Client: The target is a HIRAN domain-containing protein from Methanobacteriaceae: MVKNEKFITVICFNKFHGKKIFKIGSILKLVKEPDNAYDAEAIRIEMRYAGKVGYLANSVKTVVRGTMSAGRVYDKINDEAAYAQVKFISNENVIARILEEEEIKDLKRDPESDLNFI

The starting minibinder is: SEKEKRKELLEKIRRYFKNYKEPEEMVEIIDDNLILGNTEFEVEGERFIIDGFKFYKIIGGKKYLID

Here is the predicted structure of the unmutated complex.
């Protein structure tokens, strides 16, 4: 299937806490925002202790090649939250990989995992 | 030519990440960042620098050529 891509591009972080809040391994919660006035496919990103930290990119101008747009991810998120983990950081980009169910279960086995608190 | 050097660079990067999960996507992410001038980046806790069409890994503050 052509839908084996798992990466997403984080944008808008300068509106919240900036890029410095993200580290390799940071756990991100992905939450649909259907009432967003600018994008009905908006997916906000939250982190433990920080709340909103950004959005998934959803335009050809912001989506880094090799990542999925928010619109492609939107249909894959059910009523439960989806999660991602930061895997790539450069000067201008923060990229995360969407976690599969088994990966989420493994992380939840550690009661101190950030995933249990966001 | 620069076209040939860039092709060789990308082949080295692709070879390094071929056993990574989602290797083609990672190479595209890296290539897109190089086009934007983001020649220093971190992947999975490893730091990398692209300089002069050469691919380096940074360990303990030192550059190591990935050939």
């Amino acid at each position: 299937m052509v839908k084996n891509e798992k990466f997403i591009t984080v944008i808008c972080f300068n509106k919240f806490h900036g890029k410095k809040i993200f580290k390799i391994g940071s756990i991100l919660k992905l939450v649909k925002e259907p009432d967003n006035a600018y994008d009905a496919e908006a997916i906000r990103i939250e982190m433990r202790y920080a709340g909103k930290v950004g959005y998934l990119a959803n335009s050809v101008k912001t989506v880094v090649r090799g990542t999925m747009s928010a619109g492609r991810v939107y249909d894959k998120i059910n009523d439960e939250a989806a999660y991602a983990q930061v895997k790539f950081i450069s000067n201008e980009n923060v990229i995360a990989r969407i976690l599969e169910e088994e990966e989420i279960k493994d992380l939840k086995r550690d009661p101190e995992s950030d995933l249990n608190f966001i | 030519s620069e076209k040939e050097k860039r092709k060789e660079l990308l082949e080295k990067i692709r070879r390094y990440f071929k056993n990574y999960k989602e290797p083609e996507e990672m190479v595209e992410i890296i290539d897109d960042n190089l086009i934007l001038g983001n020649t220093e980046f971190e992947v999975e806790g490893e730091r990398f620098i692209i300089d002069g069409f050469k691919f380096y890994k940074i360990i303990g503050g030192k550059k190591y050529l990935i050939d």

Consultant: All structures and binding outcomes here are computed predictions, not measurements.

Client: Does the binder's I35S mutant bind the target less well than the starting design?

Consultant: Yes, it is predicted to bind far less well. I35, in the binder's second helix, only grazes target R65, yet with serine there the binder has no reliable placement on the target. So faint a contact doesn't explain so large a loss. The starting design stays.

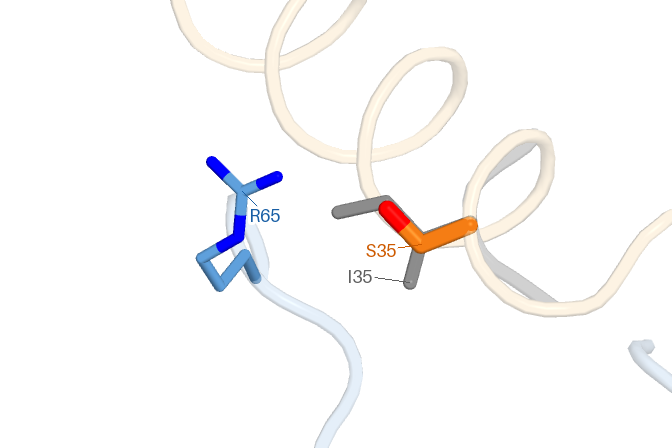
I35S beside target R65, with the mutant laid onto the earlier pose; close-ups show the old side chain in gray, the new in orange and target residues in blue. Only one of the repeated predictions is pictured each time, with dashes for its possible hydrogen bonds; the discussion ignores those that don't recur across predictions.

Client: Can E22Y be regarded as beneficial for engaging the target?

Consultant: Yes, it is predicted to be beneficial. The glutamate, in a binder loop, rests against target K6 and F7, while the tyrosine finds no lasting partner. The gain may be indirect: binder P23 now meets target E5 and F7, and binder M26 reaches target F88. Binder K21 also loses an unfavorable approach to target R97, along with its salt bridge to E103. E22Y is carried forward.

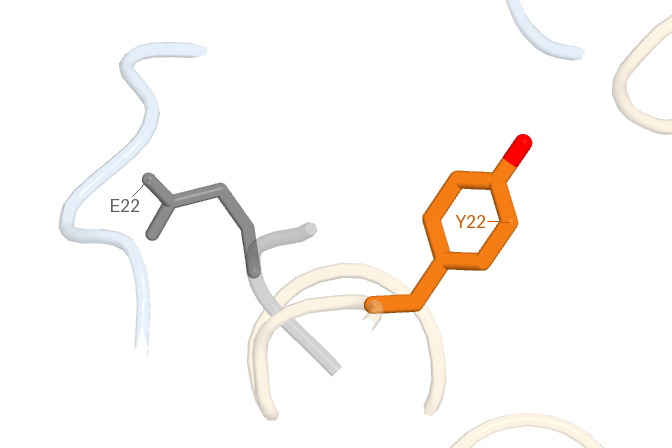
E22Y, with the old binder laid onto the new pose and no target residue near enough to draw.

Client: If N33Q goes into the binder, is the complex more or less stable?

Consultant: Less stable, by prediction. From the second helix, N33 sits against target F88 and N93 and hydrogen-bonds to S90 and N93. Glutamine keeps these contacts, but binder N38 loses its hydrogen bond to target E92, and binder E28 comes away from target R65. The extra methylene may nudge the surrounding interface out of place. N33 stays.

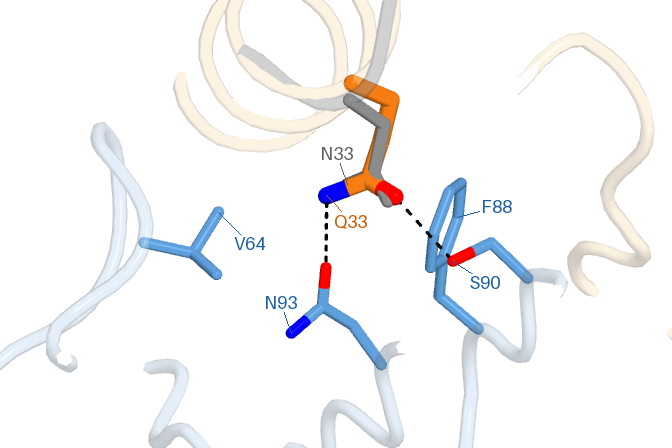
N33Q among target V64, F88, S90 and N93.

Client: Does D32E hurt binding?

Consultant: No, predicted binding is essentially unchanged. Either acid at this helix position lies against target V64 and R65 and forms a salt bridge with R65. Glutamate gives up a hydrogen bond to that arginine's backbone, which suggests the charge pairing matters more. The design keeps D32.

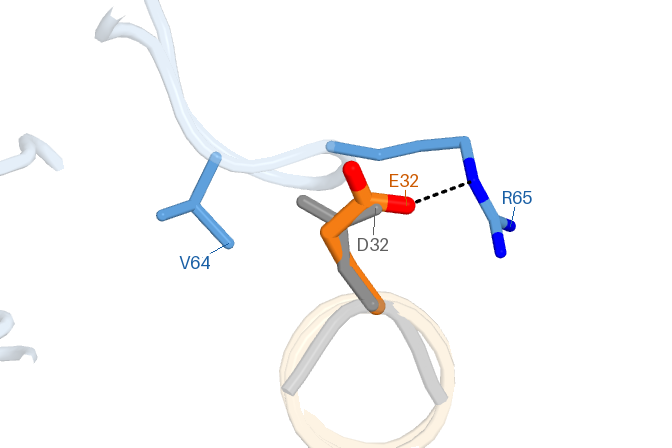
D32E next to target V64 and R65.

Client: Would you expect E44W to loosen the binder's hold?

Consultant: Yes, the modelled hold loosens. E44, in a loop after the binder's first strand, makes both a backbone hydrogen bond and a salt bridge with target K87. Tryptophan keeps the backbone bond and adds contact with target F7, but has no charge to offer the lysine. The added packing apparently cannot repay that loss, so E44 remains.

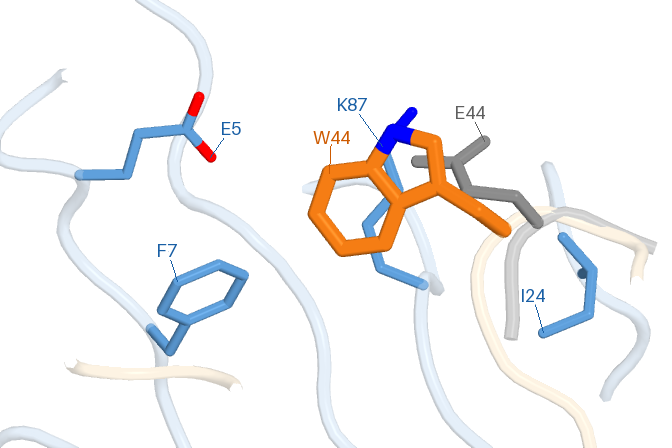
E44W with target E5, F7, I24 and K87.

Client: True or false: the I29R mutant and the best design so far bind about equally?

Consultant: False; the mutant is predicted to bind far worse. I29 reaches from the second helix into a largely nonpolar pocket of target F7, V64, G66, T67, F88 and I95, while its backbone hydrogen-bonds to that of R65. With arginine, no dependable complex emerges, probably because a long, charged side chain is costly to bury there. The edit is dropped.

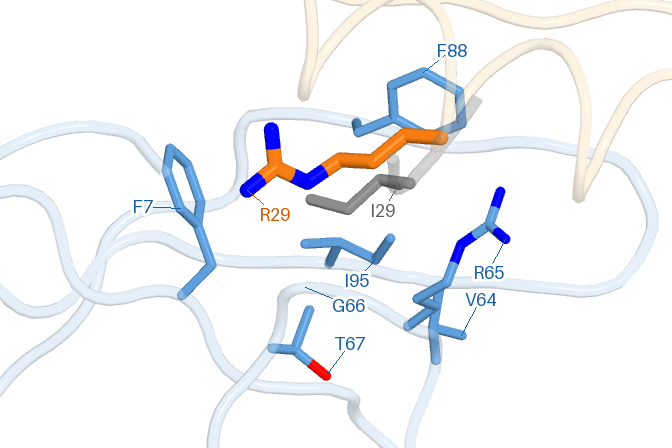
I29R amid target F7, V64, R65, G66, T67, F88 and I95.

Client: Does the L36Q mutant bind less well than the best design so far?

Consultant: No, it is predicted to bind far better. Leucine at this second-helix position merely brushes target E92 and N93, whereas glutamine hydrogen-bonds to N93. The adjoining binder loop engages too, with new hydrogen bonds from N38 to the backbone of target E92 and from the T39 backbone to target N91. An amide seems to suit this polar patch better than a hydrocarbon. L36Q joins E22Y.

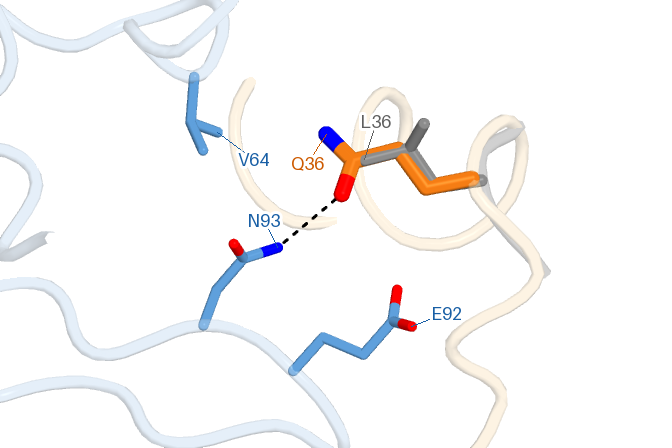
L36Q near target V64, E92 and N93.

Client: Can I29L be counted as beneficial?

Consultant: No, it is computed to be highly detrimental. Leucine still touches target F88 and I95, but loses isoleucine's contacts with F7, V64, G66 and T67, as well as the backbone bond to R65. The two side chains are the same size and branch differently, so the pocket appears to select for shape as well as greasiness. I29 stays.

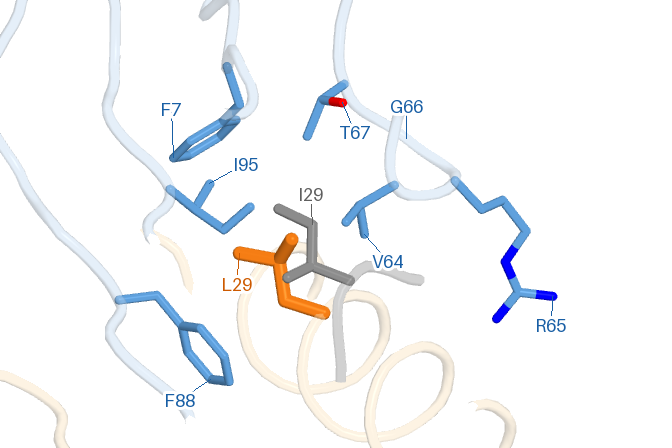
I29L surrounded by target F7, V64, R65, G66, T67, F88 and I95.

Client: With I35D in the binder, would the complex be more or less stable?

Consultant: More stable, the prediction says. Where isoleucine hardly reaches target R65, aspartate forms a salt bridge with it, adding to the binder's acids around that arginine. Serine, also small and polar, does badly here, so the negative charge is the likely benefit. I35D is kept alongside E22Y and L36Q.

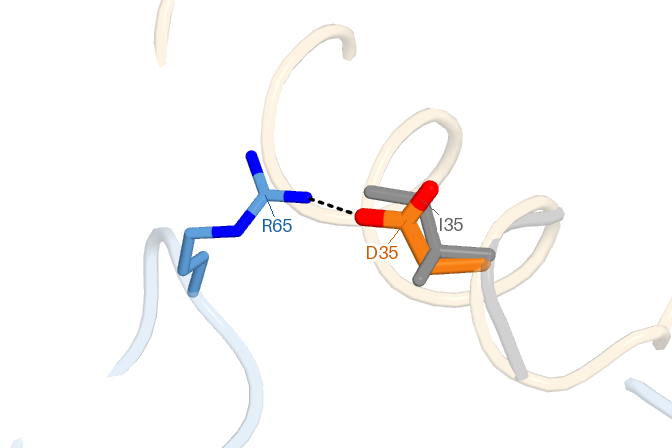
I35D beside target R65.

Client: Does I29D hurt binding?

Consultant: Yes, it severely hurts predicted binding. Isoleucine's fit among target F7, V64, F88 and I95 gives way to a binder that cannot be placed with confidence. A carboxylate would presumably have to shed its water without finding a partner inside the pocket. The edit is set aside.

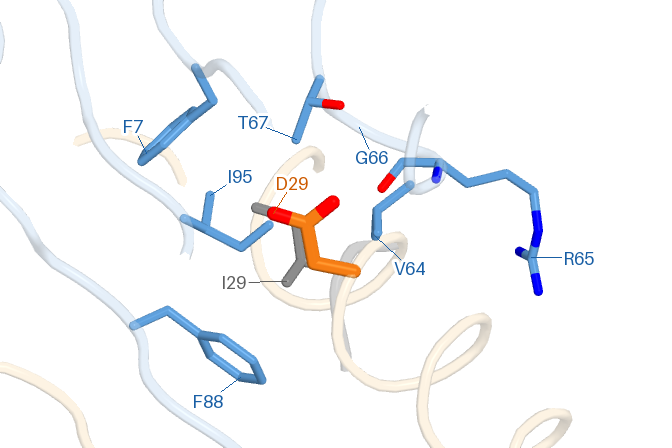
I29D laid onto the earlier pose, with target residues including F7, V64, F88 and I95.

Client: Would you expect I29Q to loosen the hold on the target?

Consultant: Yes, it is expected to loosen greatly. Again no trustworthy bound arrangement replaces isoleucine's pocket contacts. Glutamine is neutral, so charge alone can't account for the losses at this position; polarity and poor fit probably suffice. Isoleucine is retained.

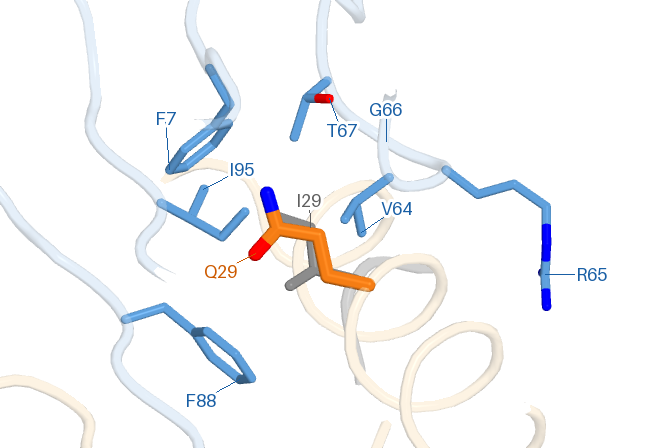
I29Q laid onto the earlier pose, with target residues including F7, V64, F88 and I95.

Client: Suppose I claim that the Y20D mutant and the best design so far bind about equally. True or false?

Consultant: True, they are predicted to bind about equally. Y20, in a binder loop, only skims target F7 and K87, and aspartate makes no consistent contact. There seems to be little to lose at this fringe position. Y20 is left in place.

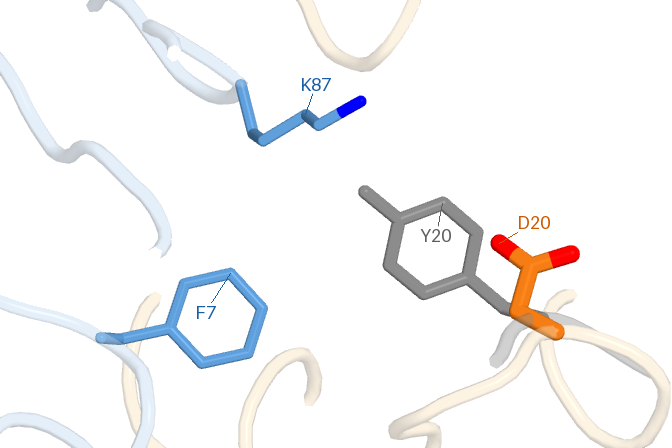
Y20D near target F7 and K87.

Client: Does the E25Y mutant bind less well than the best design so far?

Consultant: Yes, less well in the prediction. E25, early in the second helix, lies against target K3 and F7. Tyrosine keeps F7 and trades K3 for N4 and G66. Meanwhile binder M26 slips off target F7, and binder E28 and D31 stop packing against target R65. The bulky ring may disturb how the helix sits. E25 stays.

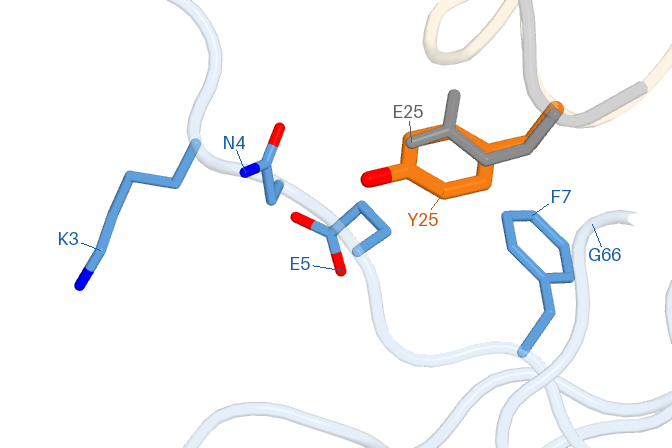
E25Y with target K3, N4, E5, F7 and G66.

Client: Is E42M beneficial for engaging the target?

Consultant: No, it is predicted to be inconsequential. In the binder's first strand, both residues lean on target I24 and make a backbone hydrogen bond with target I89. That bond needs no particular side chain, which may be why the charge is dispensable. The edit isn't taken up.

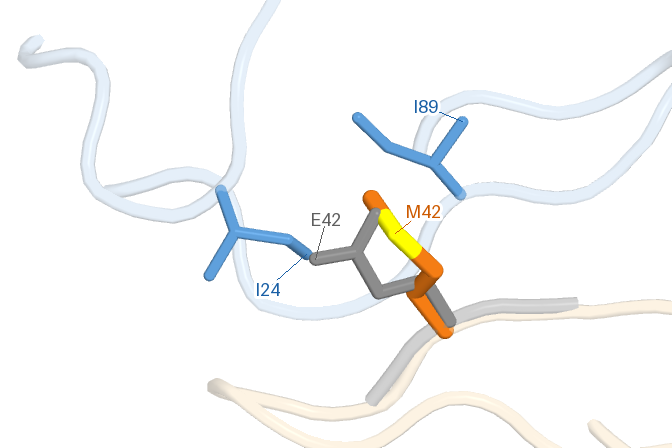
E42M alongside target I24 and I89.

Client: If N38L goes in, does the complex become more or less stable?

Consultant: Far less stable, as modelled. N38, in the loop after the second helix, nestles against target S90 and E92. Leucine makes only glancing contact with target I89, S90 and N91, and the whole binder shifts, separating its K21 from target E103 and its M26 from target F7. This polar target loop seems a poor home for a hydrocarbon side chain. N38 remains.

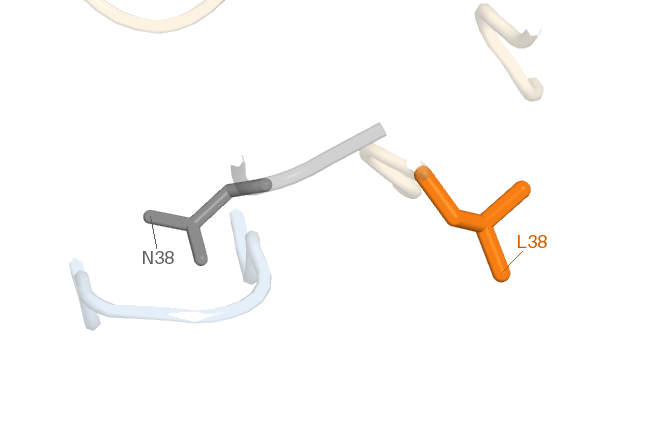
N38L, with the old binder laid onto the new pose and no target residue near enough to draw.

Client: Does E44D hurt binding?

Consultant: No, computed binding is essentially the same. The shorter acid loses glutamate's packing against target K87 but preserves the salt bridge and the backbone hydrogen bond. Taken with the tryptophan result, that points to charge mattering more than length. E44 is kept.

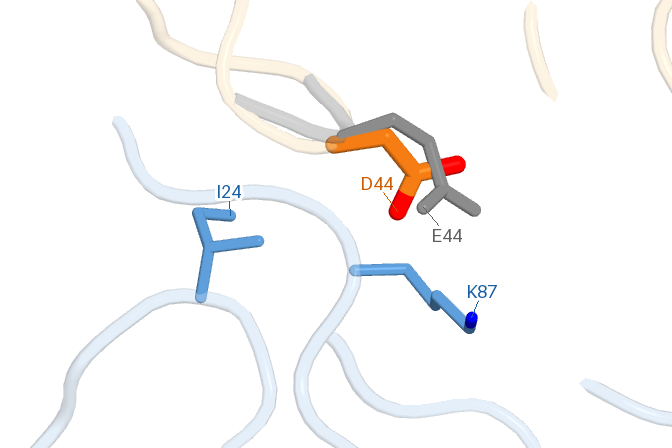
E44D with target I24 and K87.

Client: Which design ranks highest overall?

Consultant: The one carrying E22Y, I35D and L36Q. It is predicted to bind far better than the start, with a confidently modelled interface: SEKEKRKELLEKIRRYFKNYKYPEEMVEIIDDNLDQGNTEFEVEGERFIIDGFKFYKIIGGKKYLID

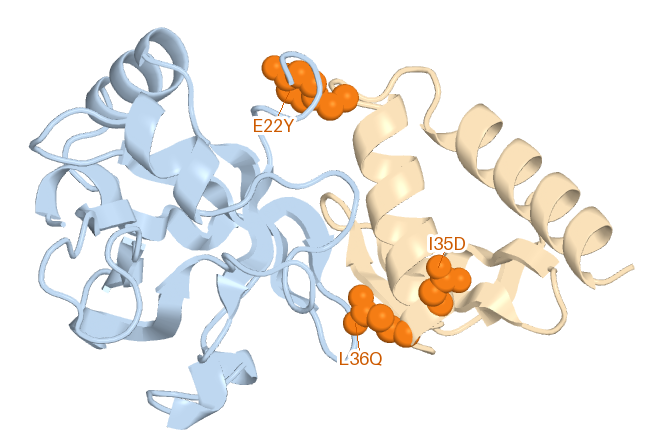
The final complex, with the target in pale blue, the binder in pale orange and side chains that differ from the start as orange spheres.

Client: What does this target want from a binder?

Consultant: The predictions favor a closely fitted nonpolar anchor with polar and acidic residues around it. The anchor is isoleucine at binder position 29, set among target F7, V64, F88 and I95, with binder M26, F41 and V43 also covering F88. Acids at binder positions 28, 31, 32 and 35 pair with target R65, and either acid at 44 pairs with target K87. Facing the target loop from S90 to N93, amides are favored: asparagine at binder positions 33 and 38, and glutamine at 36. Tyrosine is preferred to glutamate at binder position 22, though the reason is less clear, while 20 and 42 tolerate the substitutions tried.

On the binder, the predictions argue against charged or polar residues at 29, and even leucine there. They also disfavor leucine at 36 or 38, serine at 35, a longer amide at 33, and trading the acids at 25 or 44 for large aromatic rings.